# Antibody Fv variants against the ATP synthase epsilon chain

The target is the ATP synthase epsilon chain of Chromobacterium violaceum.

Target sequence: MSKMRVEVVSTEQLIFSGEAEFVVAPATEGEIGVYPQHVPLLTRIKPGVLRLKVPGTKEEVLVAVSGGMMEVQPSLITVLADTAIRGEDLDEARANEAKRAAEDALKHATDDMSTAKAHAALAVAIAELKTLDYLKKRAH

Starting Fv, with heavy (HC) and light (LC) chains each numbered sequentially: VH: QVQLVQSGAEVKKPGASVKVSCKAFGYEFTIDYIHWVRQAPGQGLEWVGWIRPKNGKTNYAQKFQGRVTMTRDTSISTAYMELSRLRSDDTAVYYCARGTPAGGAFEIWGQGTMVTVSS VL: DIQMTQSPSSVSASVGDRVTIACRASESIDIALNWYQQRPGKAPQLLIYAASYLPSGVPSRFSGSGSGTDFTLTINSLQPEDFATYYCQQYYNNRATFGGGTKLEIK

Co-folded model of the target and the binder:
Amino acid sequence: MSKMRVEVVSTEQLIFSGEAEFVVAPATEGEIGVYPQHVPLLTRIKPGVLRLKVPGTKEEVLVAVSGGMMEVQPSLITVLADTAIRGEDLDEARANEAKRAAEDALKHATDDMSTAKAHAALAVAIAELKTLDYLKKRAH
Amino acid sequence: QVQLVQSGAEVKKPGASVKVSCKAFGYEFTIDYIHWVRQAPGQGLEWVGWIRPKNGKTNYAQKFQGRVTMTRDTSISTAYMELSRLRSDDTAVYYCARGTPAGGAFEIWGQGTMVTVSS
Amino acid sequence: DIQMTQSPSSVSASVGDRVTIACRASESIDIALNWYQQRPGKAPQLLIYAASYLPSGVPSRFSGSGSGTDFTLTINSLQPEDFATYYCQQYYNNRATFGGGTKLEIK
């Protein structure tokens, strides 16, 4: 099976660096699947689950992404995420509390800055909860 | 340059404990797993377990459950393995190795730490 | 834990020979198998990953094959630097298990 290099970076933190047989990303117009030797592509990422099939692994690597950009080249994919966390590092109780806190913050937001901040927090929580949901379904 | 540098050789008596360190250089310490593998003189490789530096979660080989503790200090990019209630058959070289996500291939190995358990 | 059985435990061969080494898992591990080469006094080095992939810098005379429970490492046209001990290692269940090793000796 052909493979490609994938790097997932958020802010100043490297979240994943390795090889994958395919990547599925939550692009703004829908999920996009990328295999090695894909034509060059630049797309915006919406809150959701980035899925990486690493050679030889039983399960996909999952990354919760709150948004960002994905650049595709034939042998390299770079994801510049606004925020990102690997599925294996998630905590459901914390993700649910973060969602409640973001929703409350949105209700009480009174200006553009506080509204944008609340929306950013909600995007993170949604991405995390979607990723946890994938993990639960995969276990069954 | 990516590398793992381990603490020096140890000589211990039966019943004691040993703590071996493994300092990472040249990469983001929390991105991957740190595995511990040992090799008794003239013998094969034996997996001891892994730690996920990002969150401190561990997974130990059944043989070592209850005697091994793996920890890390992310502020100094260092992983530790402590083995307690040492026996003479714990004499081995202990390696740390960087594993890919999901515990895959060990491409980067430390230089090894000789632990000798003798009366 | 998944058990890994290597055979043979040792093999004698000459420079230029073709050698095969077998590794068997106690249950299916798909392609989740790595091979390592270890020279005396040195740490192991990754030789093959995911049953058949060669890392950059590994000579093309090395090849791996297999899936499920039966795996083979093949060395074509042995070179003097290939005399070492070889280990297989599974990673299917987020744990690792090594085979017992195969010592490849000159002559």

All structures here are computed, so every effect on binding is a prediction rather than a measurement.

## Trial 1: LC A32→E

LC A32→E, in CDR-L1, ranks far worse than the starting design, which stays the current lead. The alanine just grazes target G56, and with glutamate the complex cannot be modelled reliably. There may be too little room here for a longer, charged side chain.

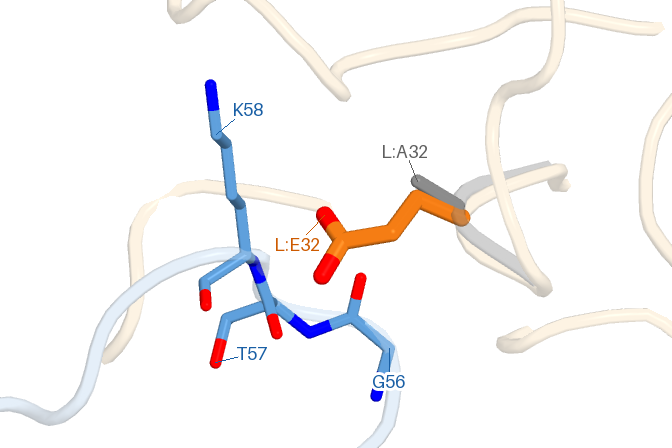
LC A32→E laid onto the earlier pose near target G56, T57 and K58, with the old side chain gray, the new one orange and target residues blue. Only one of the repeated predictions is pictured each time, with dashes for its possible hydrogen bonds; the discussion ignores those that don't recur across predictions.

## Trial 2: HC E28→F

Predicted binding is sharply reduced by HC E28→F in CDR-H1. The glutamate only brushes target L14, yet phenylalanine leaves the Fv without a dependable placement. So marginal a contact does not explain the loss.

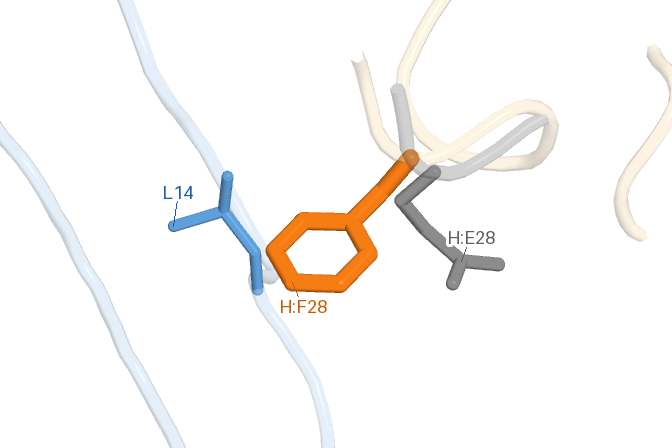
HC E28→F beside target L14.

## Trial 3: LC I31→F

The calculation strongly disfavors LC I31→F in CDR-L1. Isoleucine rests against target G56, whereas the variant has no trustworthy bound arrangement. Packing against glycine means approaching the backbone closely, and a rigid ring may be too bulky for that.

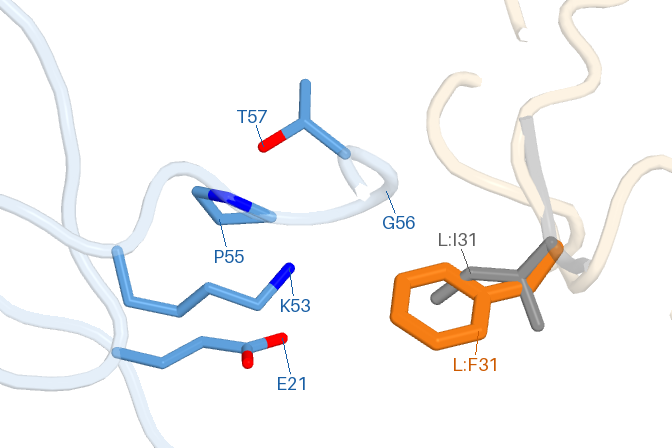
LC I31→F with target E21, K53, P55, G56 and T57.

## Trial 4: HC E28→A

HC E28→A is expected to give a much weaker binder. In place of the light touch on target L14, there is no reliable interface to inspect. Small and large hydrophobic replacements both fare badly, which suggests that bulk alone is not the cause.

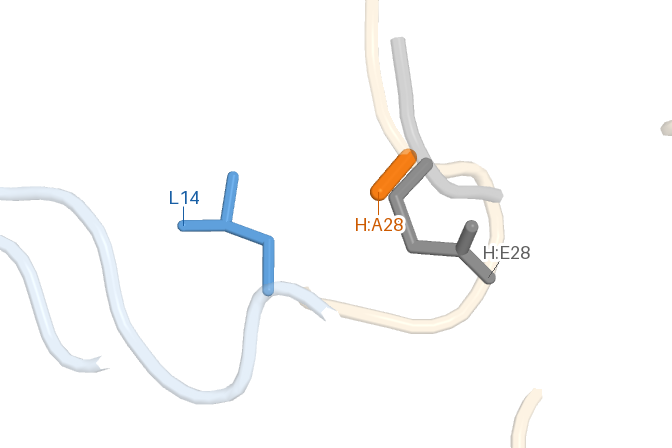
HC E28→A beside target L14.

## Trial 5: HC A105→Y, HC E107→Q, LC P55→Q and LC Y91→T

With HC A105→Y and E107→Q in CDR-H3, LC P55→Q in CDR-L2 and LC Y91→T in CDR-L3, the modelled interface improves. This variant becomes the current lead.

LC Y91 hydrogen-bonds to the backbone of target P55 and lies against target G56 and T57, while the smaller threonine only skims G56. HC Y105 gains a faint contact with target E19 that alanine lacks. HC 107 and LC 55 make no persistent target contact before or after. The contacts do not account for the gain, and no single change can take the credit.

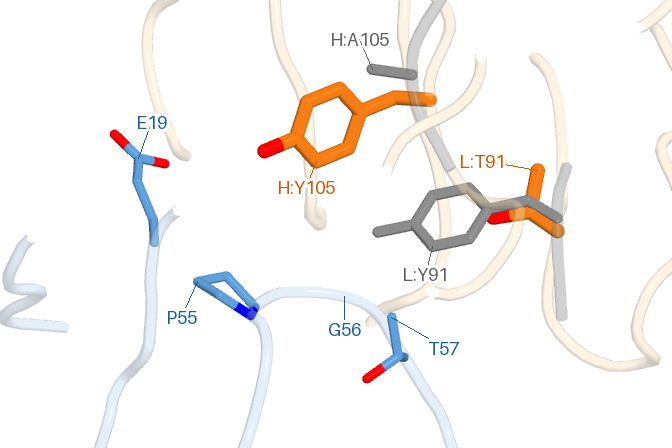
LC Y91→T and HC A105→Y with target E19, P55, G56 and T57.

## Trial 6: HC I31→V, HC K54→N, HC P101→I and LC Y53→W

Together, HC I31→V, K54→N and P101→I and LC Y53→W rank far worse than the current lead. In the lead, HC I31 lies along target L14 to S17, HC P101 meets target F16, and HC K54 hydrogen-bonds to target Q13. LC Y53 sits against target M1, K3 and P55 and bonds to the M1 backbone.

The variant cannot be placed with confidence. Valine may cover less of the target strand, and tryptophan lacks tyrosine's hydroxyl, but the effects cannot be separated.

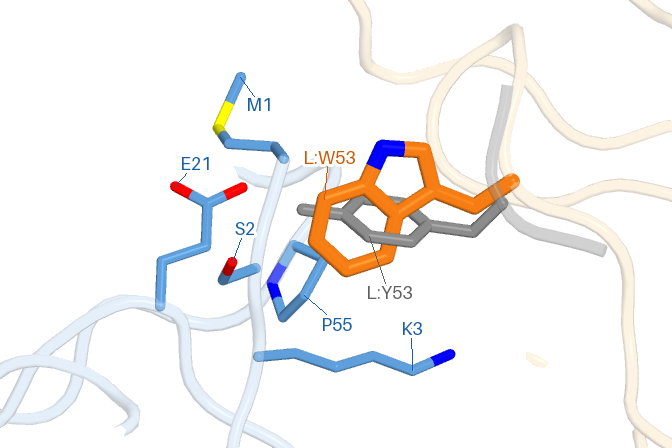
LC Y53→W with target M1, S2, K3, E21 and P55.

## Trial 7: HC E28→T

On its own, HC E28→T greatly reduces predicted binding. The glutamate still only grazes target L14, and threonine yields no credible complex. A polar replacement thus fares badly too, for reasons the contacts do not reveal.

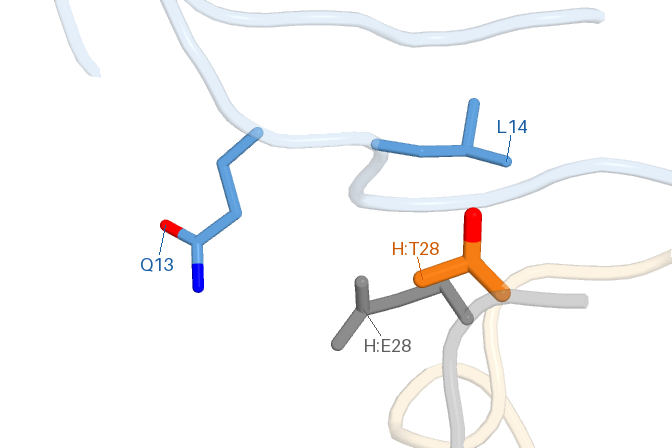
HC E28→T near target Q13 and L14.

## Trial 8: HC E28→T and HC K54→Y

Pairing HC E28→T with HC K54→Y in CDR-H2 is strongly favored by the calculation, and both changes enter the current lead. HC T28 brushes target L14 as glutamate does. HC Y54 gives up lysine's hydrogen bond to target Q13, keeps the contact with target D89 and adds packing against target I85. Nearby, HC R52 stops packing against target E88.

Only the tyrosine distinguishes this variant from trial 7, so it accounts for the reversal, perhaps by offering a broader surface to the target. Whether threonine contributes is unknown.

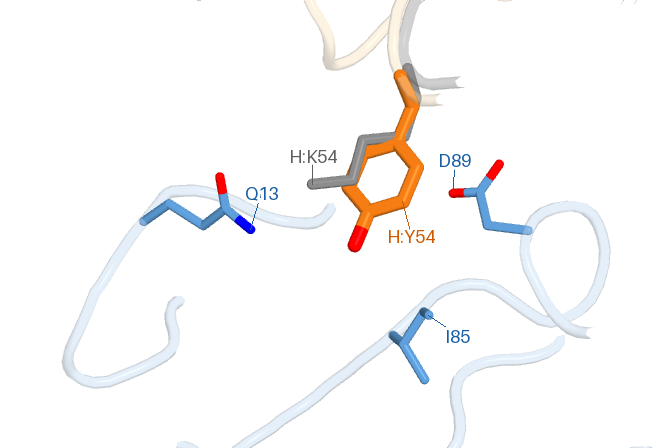
HC K54→Y with target Q13, I85 and D89.

## Trial 9: HC R52→D, HC P101→Y, HC A102→W and LC Y53→D

The modelled interface deteriorates severely with HC R52→D, P101→Y and A102→W plus LC Y53→D. In the current lead, HC R52 forms a salt bridge with target D89, HC P101 touches target F16, and HC A102 tucks against target V54 and T57. LC Y53 hydrogen-bonds to target E21.

No dependable complex emerges. The aspartates could repel target D89 and E21, and the rings could crowd CDR-H3, though none of these changes is tested alone.

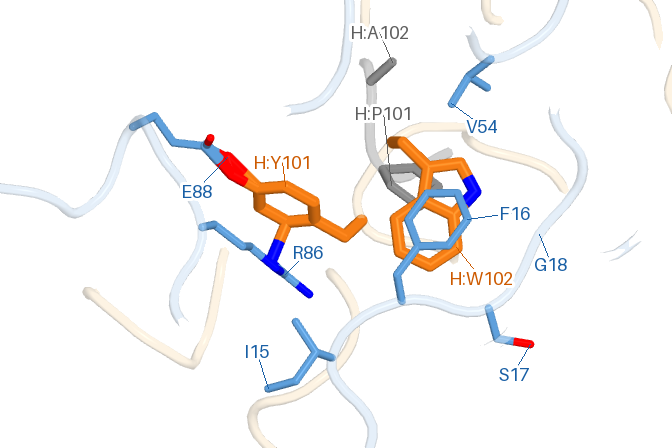
HC A102→W and P101→Y with target I15 to G18, V54, R86 and E88.

## Trial 10: HC I31→K, HC Y33→N, HC A102→M and LC Y49→H

A much weaker binder is expected from HC I31→K, Y33→N and A102→M with LC Y49→H. In the current lead, HC Y33 hydrogen-bonds to target E88 and LC Y49 to target E19, while HC I31 and A102 supply nonpolar packing.

The variant's placement is uncertain. The shorter side chains may fail to reach the glutamates, lysine may suit target L14 to F16 poorly, or methionine may crowd target V54 and T57.

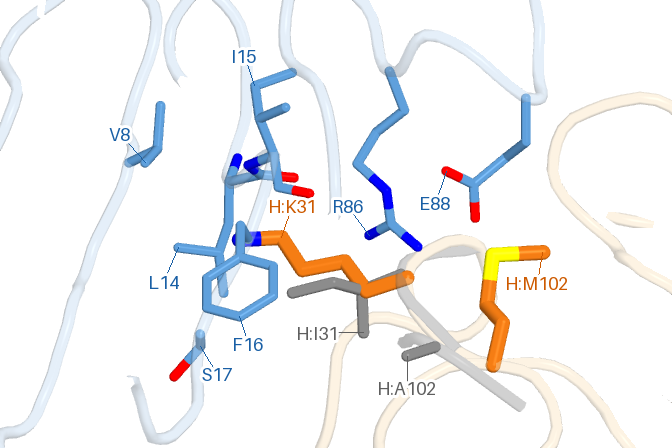
HC I31→K and A102→M laid onto the earlier pose, with target V8, L14 to S17, R86 and E88.

## Trial 11: LC Y92→R

LC Y92→R, in CDR-L3, ranks far below the current lead. Tyrosine leans on target K58, and the arginine variant finds no convincing position on the target. An aromatic ring is a good partner for lysine, whereas another positive charge probably repels it.

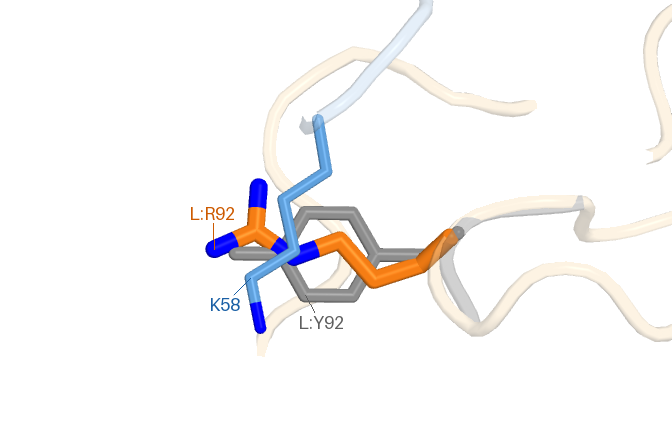
LC Y92→R laid onto the earlier pose beside target K58.

## Trial 12: LC Y49→N

Predicted binding falls steeply with the framework change LC Y49→N. Tyrosine both hydrogen-bonds to target E19 and packs against it, while asparagine merely skims target P55. LC I31 also loses its packing against target G56. Asparagine is likely too short to reach the glutamate.

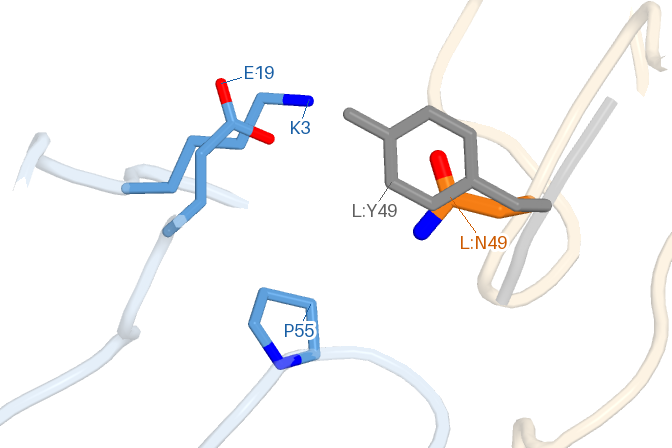
LC Y49→N with target K3, E19 and P55.

## Trial 13: LC I31→D

LC I31→D improves predicted binding and is carried into the current lead. Isoleucine's packing against target G56 disappears, the aspartate sits near the like charge of target E21, and HC Y54 no longer packs against target I85. These shifts look unfavorable and leave the gain unexplained. Together with trial 3, the result may mean that this position prefers a compact side chain.

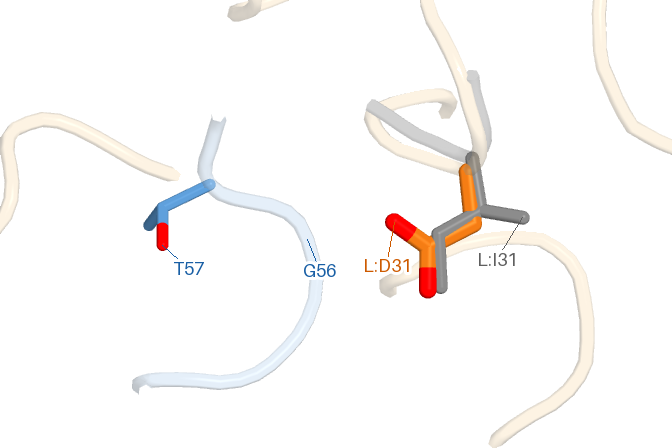
LC I31→D near target G56 and T57.

## Trial 14: HC R52→Y

HC R52→Y, in CDR-H2, is heavily disfavored by the calculation. Arginine forms salt bridges with target E88 and D89, despite lying near the positive target R86. Tyrosine instead hydrogen-bonds to R86 and packs against R86 and E88.

Elsewhere, LC Y53 gains a bond to the backbone of target S2. However, HC I31 loses its contact with target F16 and its backbone bond to target R86, and HC Y33 stops packing against target E88. The new contacts apparently cannot replace the charge pairing and the neighboring packing.

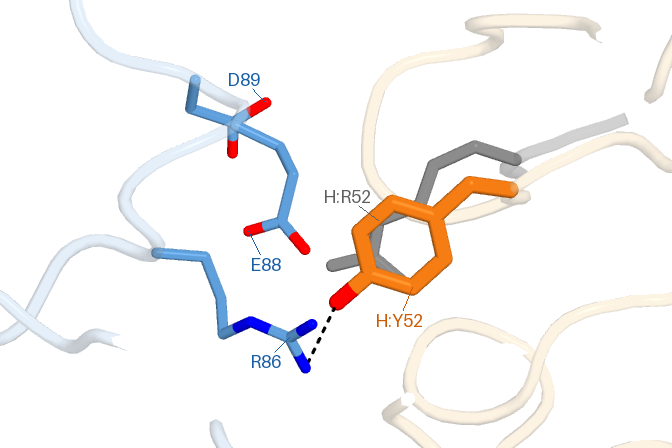
HC R52→Y with target R86, E88 and D89.

## The best design and what the predictions favor

The best design is the trial 13 variant, which ranks far better than the start and has a confidently predicted interface. It carries HC E28→T, K54→Y, A105→Y and E107→Q, with LC I31→D, P55→Q and Y91→T.

Final sequence: VH: QVQLVQSGAEVKKPGASVKVSCKAFGYTFTIDYIHWVRQAPGQGLEWVGWIRPYNGKTNYAQKFQGRVTMTRDTSISTAYMELSRLRSDDTAVYYCARGTPAGGYFQIWGQGTMVTVSS VL: DIQMTQSPSSVSASVGDRVTIACRASESIDDALNWYQQRPGKAPQLLIYAASYLQSGVPSRFSGSGSGTDFTLTINSLQPEDFATYYCQQTYNNRATFGGGTKLEIK

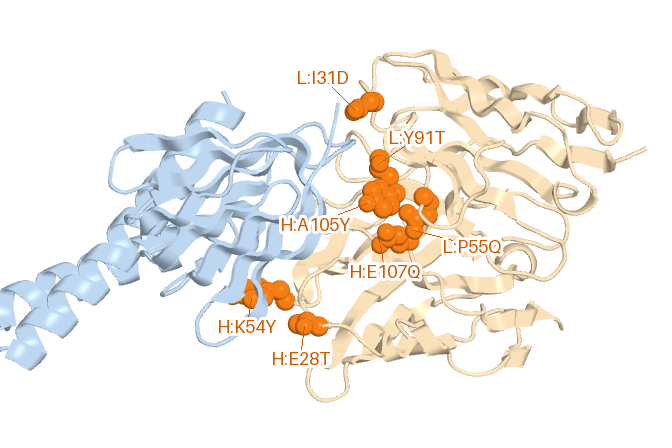
The final complex, with the target pale blue, the binder pale orange and side chains that differ from the start as orange spheres.

At target E88 and D89, the predictions favor a positive charge among aromatic and hydrogen-bonding neighbors. HC R52 supplies the salt bridges, HC Y33 and N55 the hydrogen bonds, and HC Y54 the packing. They also favor tyrosine at LC 49, facing target E19, and at LC 92, facing target K58.

Hydrophobic HC I31 covers target L14 to S17, LC Y53 engages target M1, K3, E21 and P55, and small LC A50 meets target P55. These preferences are less certain, because the first two are changed only in groups and the last is never varied.

The calculations disfavor glutamate at LC 32, arginine at LC 92, asparagine at LC 49 and loss of the charge at HC 52. At LC 31 they prefer compact aspartate to a bulky ring. Larger residues at HC 101 and 102 appear only in poorly ranked combinations, and replacing HC E28 is favored only alongside HC Y54.